# Shaping a nanobody against a bacterial ArsR family regulator

The starting design is a 117-residue nanobody that sits against a bacterial ArsR family transcriptional regulator, mainly through its CDR2 and CDR3 loops. All structures and outcomes here are computed predictions of binding, with nothing measured at the bench.

Target sequence: MMDRSQVEKISKALADETRLMIFEAISGKAEMNCGEIVELRGITPATVSHHLKILQEAGLIECHRSGQFVYSSALRNTIKEYTRALSRMARGGKSSSSRRVSMRGH

Starting nanobody: EVQLVESGGGLVQPGGSLRLSCVGSGRGLSALNFGWYRQAPGQEPEFLARINPVSVANYADSVKGRFTISRDLAKSTVYLQMDYLKPEDTAVYYCNADNVFDGINAWGQGTQVTVSS

In silico complex, binder last:
Amino acid sequence: MMDRSQVEKISKALADETRLMIFEAISGKAEMNCGEIVELRGITPATVSHHLKILQEAGLIECHRSGQFVYSSALRNTIKEYTRALSRMARGGKSSSSRRVSMRGH
Amino acid sequence: EVQLVESGGGLVQPGGSLRLSCVGSGRGLSALNFGWYRQAPGQEPEFLARINPVSVANYADSVKGRFTISRDLAKSTVYLQMDYLKPEDTAVYYCNADNVFDGINAWGQGTQVTVSS
Repeated sequence: MMDRSQVEKISKALADETRLMIFEAISGKAEMNCGEIVELRGITPATVSHHLKILQEAGLIECHRSGQFVYSSALRNTIKEYTRALSRMARGGKSSSSRRVSMRGH
Repeated sequence: EVQLVESGGGLVQPGGSLRLSCVGSGRGLSALNFGWYRQAPGQEPEFLARINPVSVANYADSVKGRFTISRDLAKSTVYLQMDYLKPEDTAVYYCNADNVFDGINAWGQGTQVTVSS
């Protein structure tokens, strides 16, 4: 079960419009190399590497080197567990309240 | 430098279980992906399981439902629980840790698993 520290790490990784666009692009394919991301988003290779490292360290993608290129693919189980954790947090604090008013004063 | 040491291999009968351990040392271990691979003689390593920095796992289809990867961050250890072992699981099992952005690609020495009557 994903804990609050892990949820925070993923949330911080997604809290950037460029990283969201990169994550979405990678998720739409089986695999992308860094050159494809550079061309798709019009950003420098160094900026792409920065964003990919953040996404990988949050477990949202995995990256490997093949020849001279770094390839990225989405780890869909991470986002699935993340959304489940958020849903639990939103429900557990509110839906289980014992502060319901009794109507028996009758 | 990241160093990895596997243990827990051995001889087991078909249908049996083993738990492999991979103890990591070095800096930045919590940011690494850890994986288990196996290699039979004359073949390339086969991917089995991977666990990412937020402890989410994924598996090769060939072992899904039988093998479970897990980690204990306090002990810097990654485990591979192997259940319902078959003779075709006989191989040397390797632990790997990587982060391509930091140039880390560390492998352990391997541990032999033999599944035989």

Numbering runs sequentially along each chain, without an antibody scheme. CDR3 lies across the target's K53 to E57 helical stretch and the strands bearing C63, R65 and V70. CDR2 runs from the target's Q6 past G59 to N77 and T78, while CDR1 touches its E57. Each candidate carries one or more swaps in the nanobody and is compared with the template, the best design so far.

## The CDR3 tip and the CDR2 edge

The first candidate, P53D/S55W/N99Q/F101Q, comes out far behind in the prediction. In the template, the nanobody's P53 rests against target E57, S55 grazes target Q6, N99 hydrogen-bonds to target Q56 and E57, and F101 fills a largely nonpolar patch. The candidate has no reliable pose, and the blame cannot be divided among its swaps.

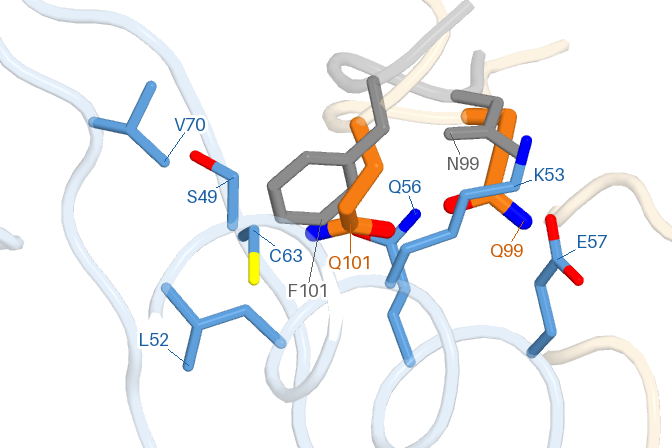
F101Q and N99Q, laid onto the template's pose near target K53, Q56, E57 and C63, with old side chains gray, new ones orange and target residues blue. In every panel, a dashed line is a polar contact in that particular model; a bond that most other predictions lack is treated as absent in the text.

F101N alone is predicted to impair binding severely. The phenyl ring lies against target L52, K53, Q56, C63 and V70, and with asparagine the model finds no convincing arrangement. A small polar amide probably cannot cover this greasy surface.

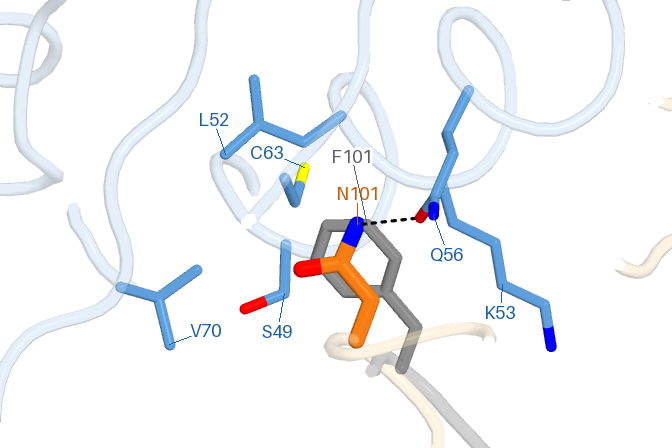
F101N beside target L52, K53, Q56, C63 and V70.

V56I leaves predicted binding about the same. Valine touches target N77 and T78, and isoleucine also reaches M2 and E81. The added contact brings no clear benefit, so valine stays.

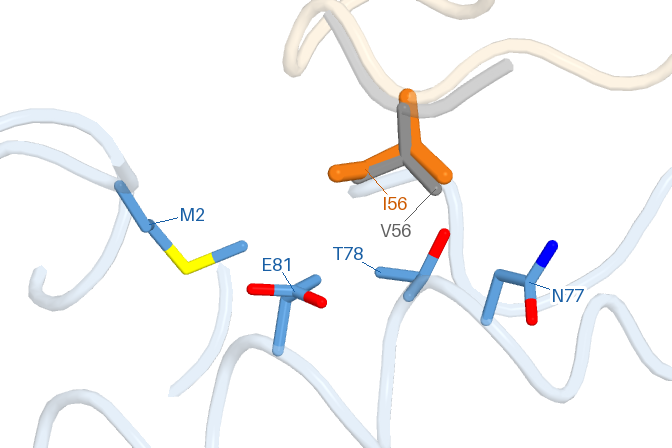
V56I among target M2, N77, T78 and E81.

N99R is predicted to destabilize the complex greatly. Asparagine's hydrogen bonds to target Q56 and E57 give way to an uncertain pose. Arginine might seem a natural partner for E57, but its length and its charge near target K53 may count against it.

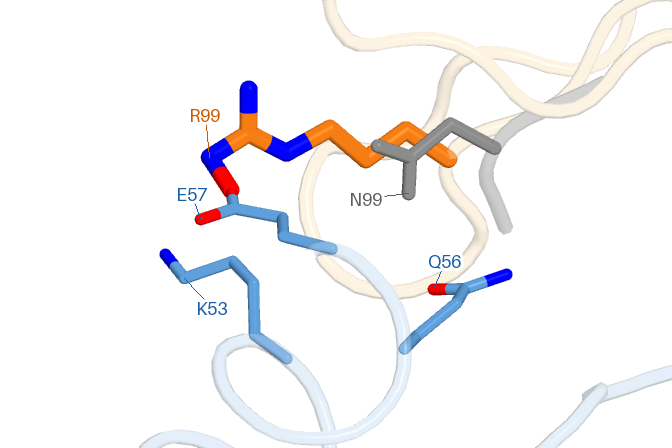
N99R near target K53, Q56 and E57.

With V56H, the candidate falls far behind in the prediction and has no dependable pose. Since valine and isoleucine both fit against target N77 and T78, the site seems to prefer a branched aliphatic group to a polar ring.

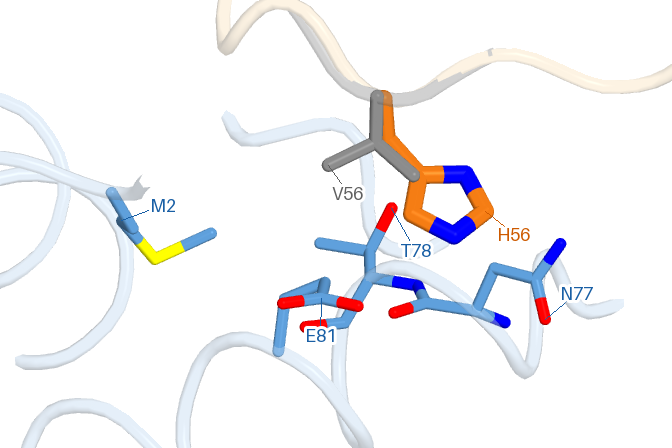
V56H laid onto the template's pose, beside target M2, N77, T78 and E81.

R50I/P53L/V56P/D102F is predicted to impair binding heavily. It removes the nanobody's salt bridges from R50 to target E62 and from D102 to target K53, and moves a proline within CDR2, which could reshape the loop. No trustworthy pose remains to show which change matters.

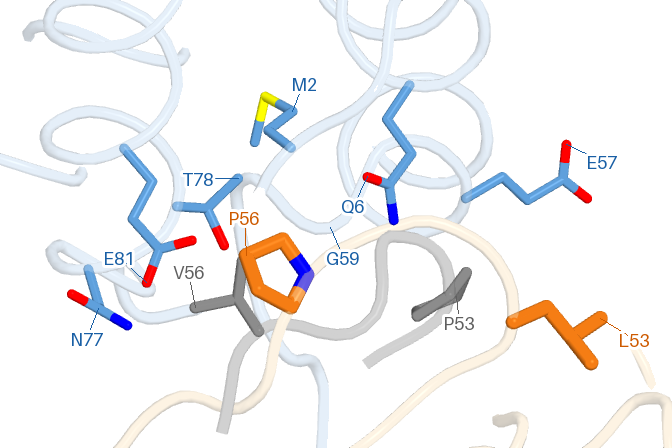
V56P and P53L, with target Q6, E57, G59, N77 and T78.

F101W comes out ahead in the prediction and becomes the template. Tryptophan keeps phenylalanine's contacts with target L52, K53, Q56, C63 and V70 and extends to S49. The larger ring probably covers the patch more completely.

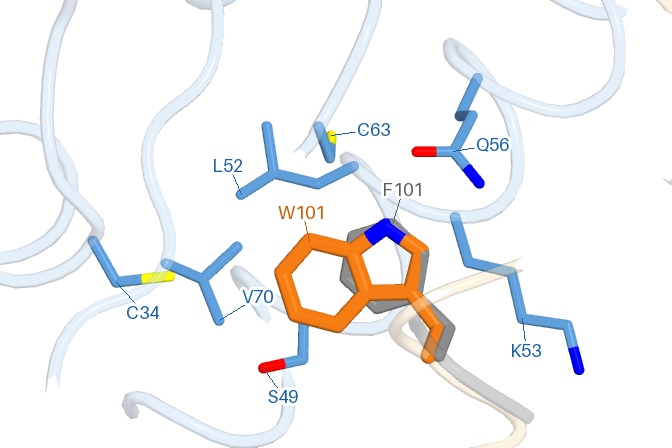
F101W against target S49, L52, K53, Q56, C63 and V70.

For S30E/R50K/W101L/D102S, the prediction is a large destabilization, with no credible pose. The nanobody's S30 only brushes target K9, but the other swaps alter the salt bridge to target E62, remove the one to K53 and shrink the aromatic anchor. Losing the ring is a plausible cause, though it is not isolated here.

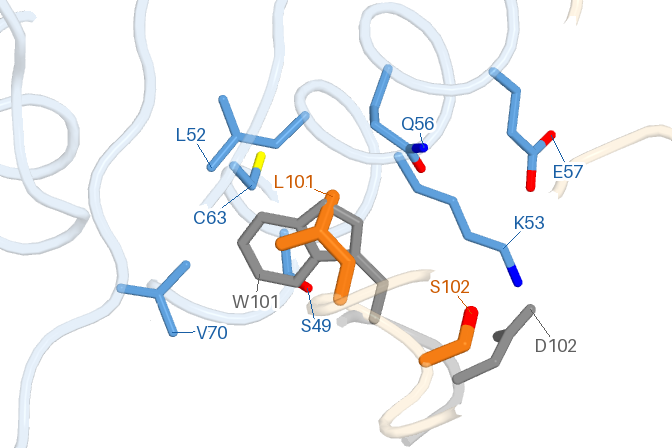
W101L and D102S near target L52, K53, Q56 and E57.

## The helix face at Q56 and E57

N99M comes out behind in the prediction. Methionine trades asparagine's hydrogen bonds to target Q56 and E57 for nonpolar contact with those residues and K53. New hydrogen bonds appear from the nanobody's A57 backbone to target N77 and from W101 to target Q56, but apparently do not repay the loss.

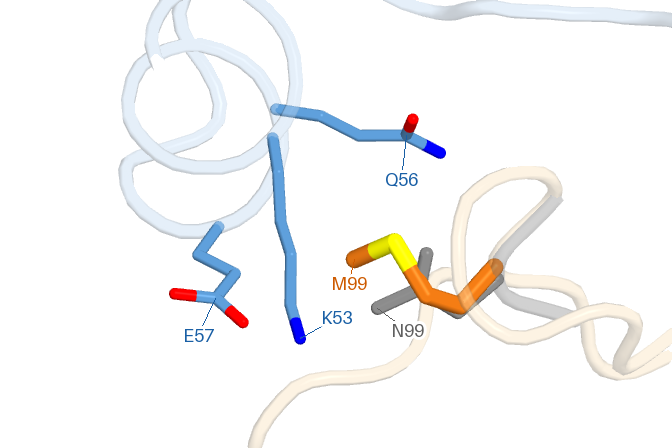
N99M alongside target K53, Q56 and E57.

N99K is predicted to weaken binding drastically. The model can no longer place the nanobody with confidence, leaving no clear replacement for the bonds to target Q56 and E57. Lysine and arginine both fare worse than methionine, which suggests that positive charge is a problem beyond length alone.

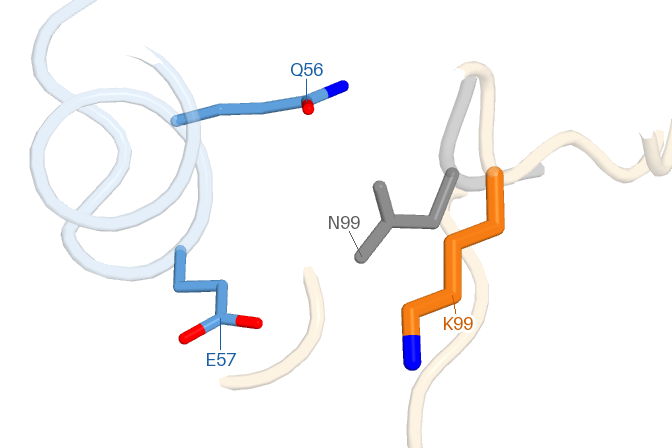
N99K next to target Q56 and E57.

## Around the E62 strand and its neighbors

R50L is predicted to improve binding and is carried forward. The salt bridge to target E62 disappears, leucine only skims E62 and L75, and the nanobody's A57 backbone gains a hydrogen bond to target N77. Perhaps the shorter side chain lets CDR2 settle better. A salt bridge can also cost about as much in lost hydration as it returns.

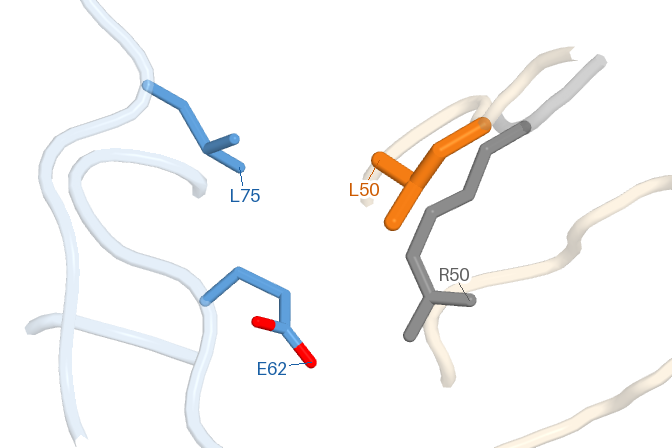
R50L beside target E62 and L75.

N33T/L50R/V100I/W101F lands far behind in the prediction. Arginine restores the salt bridge to target E62, threonine loses the light touch on Q56 and E62, isoleucine shifts from C63 toward H64, and phenylalanine gives up S49 and V70. The nanobody's V54 and S55 gain contacts with target K9 and Q6, but its A57 bond is lost. Undoing both earlier gains probably explains much of the drop.

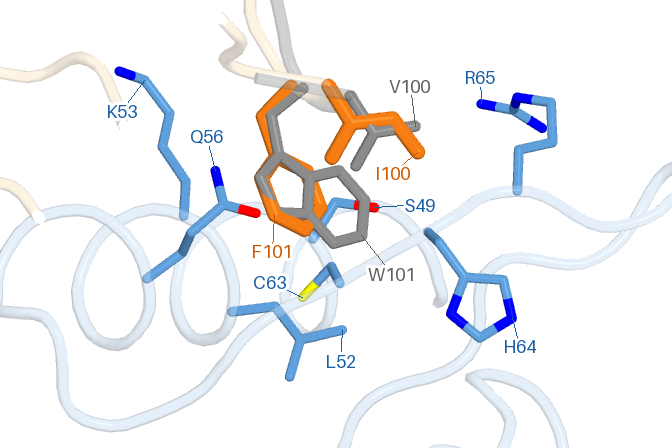
W101F and V100I near target S49, L52, C63, H64 and R65.

V54T/S55T/V56M/N58Y is predicted to destabilize the complex sharply. In the template, V54 hydrogen-bonds through its backbone to target Q6 and nestles against I10 and A58, while V56 and N58 engage target N77. Rewriting this stretch leaves the pose unresolved, with no single swap identifiable as the cause.

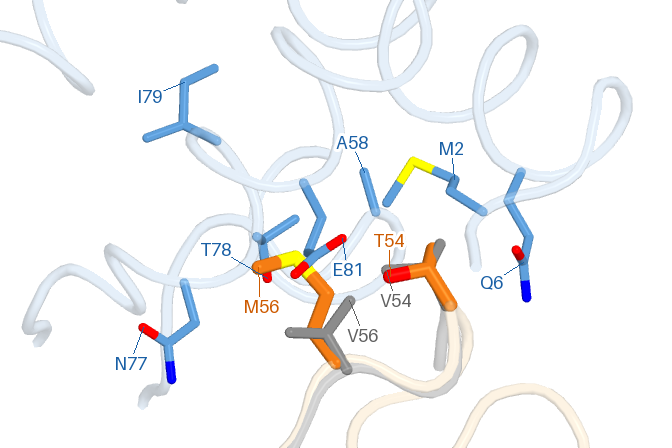
V54T and V56M laid onto the template's pose, near target Q6, A58, N77, T78 and E81.

A31V/L50I/N52P/N99S also trails by a wide margin in the prediction, without a settled pose. The nanobody's N52 normally hydrogen-bonds to the target's G59 backbone and to T78, which proline's side chain cannot do. That is one suspect, but the contacts with target Q56, E57, E62 and L75 are altered too.

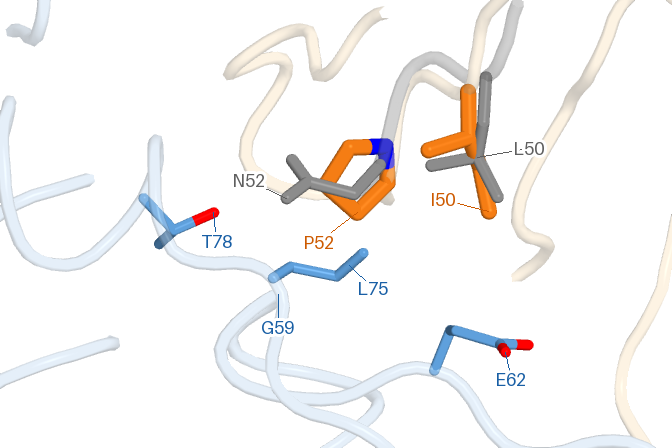
N52P and L50I beside target G59, E62, L75 and T78.

D98N makes no appreciable difference to predicted binding and is not kept. It removes a negative charge close to target E62, but the asparagine makes only glancing contact with target Q56 and C63. Relieving that repulsion seems insufficient by itself.

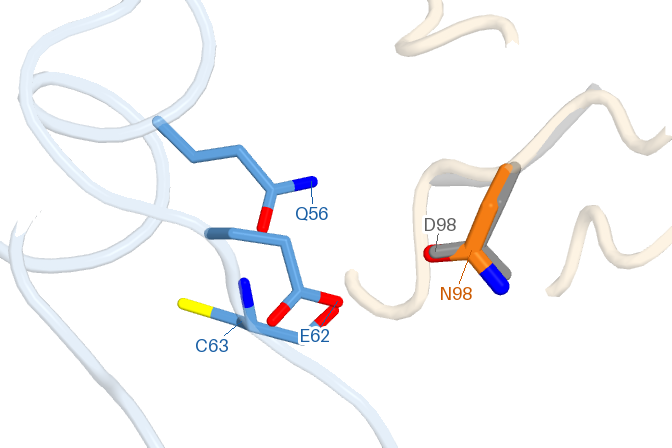
D98N near target Q56, E62 and C63.

## CDR1 and CDR3 across the site

A31D/N33S/D98N/N99M is predicted to stabilize the complex and becomes the template. D31 forms a salt bridge with target K9, where alanine touched E57. S33 turns a faint contact into a hydrogen bond with target E62, and N98 bonds to both E62 and the C63 backbone. M99 lies along target Q56 and E57, L50 sits more firmly against target E62 and L75, and W101 reaches target C34.

On earlier templates, D98N alone was neutral and N99M alone was unfavorable. The gain may come from the CDR1 swaps or from cooperation within the set, so no single swap gets the credit.

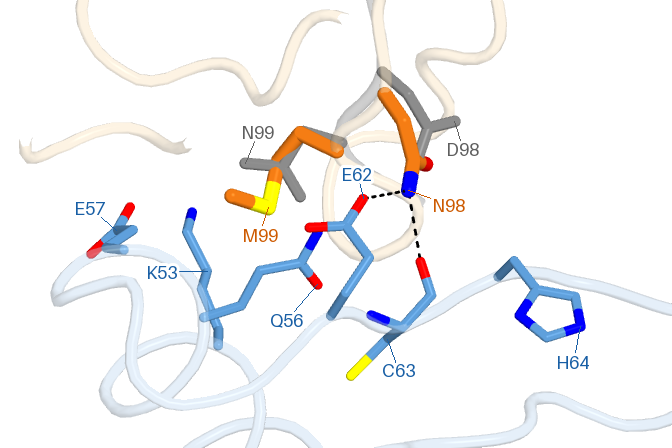
N99M and D98N with target Q56, E57, E62 and C63.

S30D leaves the prediction essentially unchanged, and serine stays. Neither side chain keeps a consistent contact with the target, so the added charge probably faces solvent.

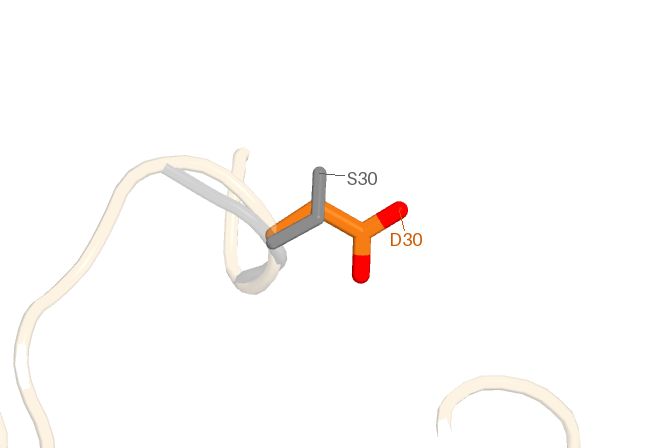
S30D, with no target residue close enough to be drawn.

W101A is predicted to impair binding severely. Tryptophan spans target C34, S49, L52, K53, C63 and V70 and hydrogen-bonds to Q56, whereas alanine touches only K53. Neighboring CDR3 residues pick up contacts with target K53 and Q56, but N98 loses the target's C63 backbone and V100 loses its R65. The ring appears both to fill the patch and to hold the loop in place.

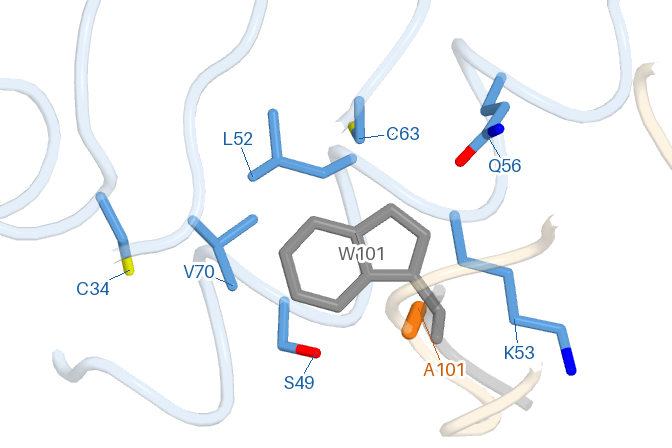
W101A facing target C34, S49, L52, K53, Q56, C63 and V70.

## What the target wants

The best design carries A31D/N33S/R50L/D98N/N99M/F101W. It comes out far ahead of the starting nanobody in the prediction, with a confidently modelled interface.

Final nanobody: EVQLVESGGGLVQPGGSLRLSCVGSGRGLSDLSFGWYRQAPGQEPEFLALINPVSVANYADSVKGRFTISRDLAKSTVYLQMDYLKPEDTAVYYCNANMVWDGINAWGQGTQVTVSS

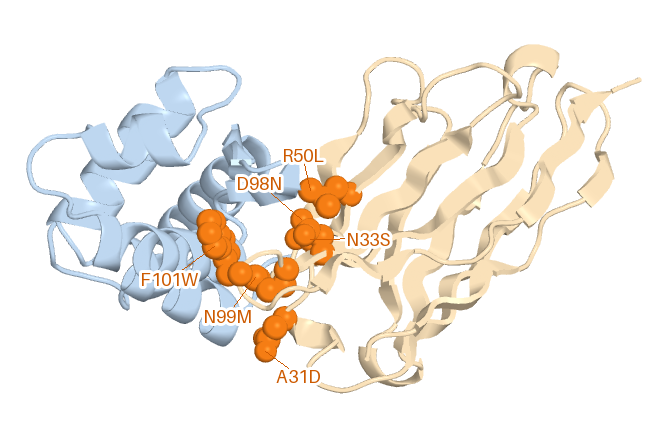
The whole final complex, with the target pale blue, the nanobody pale orange and the side chains that differ from the start as orange spheres.

Most clearly, the predictions favor a large aromatic at nanobody position 101, with tryptophan ahead of phenylalanine, covering the target patch around L52, C63 and V70. Beside it, the nanobody's V100 contacts target R65 and its D102 pairs with target K53, though neither is tested alone.

Near target E62, the predictions favor leucine over arginine at nanobody position 50. As a set, they also favor neutral hydrogen-bonding side chains at 33 and 98, an aspartate at 31 facing target K9, and methionine at 99. Without those companion swaps, asparagine does better at 99.

Along CDR2, the favored design keeps N52, P53, V54 and N58, which follow the target from Q6 through G59 to N77, and either valine or isoleucine suits position 56. The predictions argue against small side chains at 101, positive charges at 99 and histidine at 56, and they offer no reward for adding a negative charge at 30.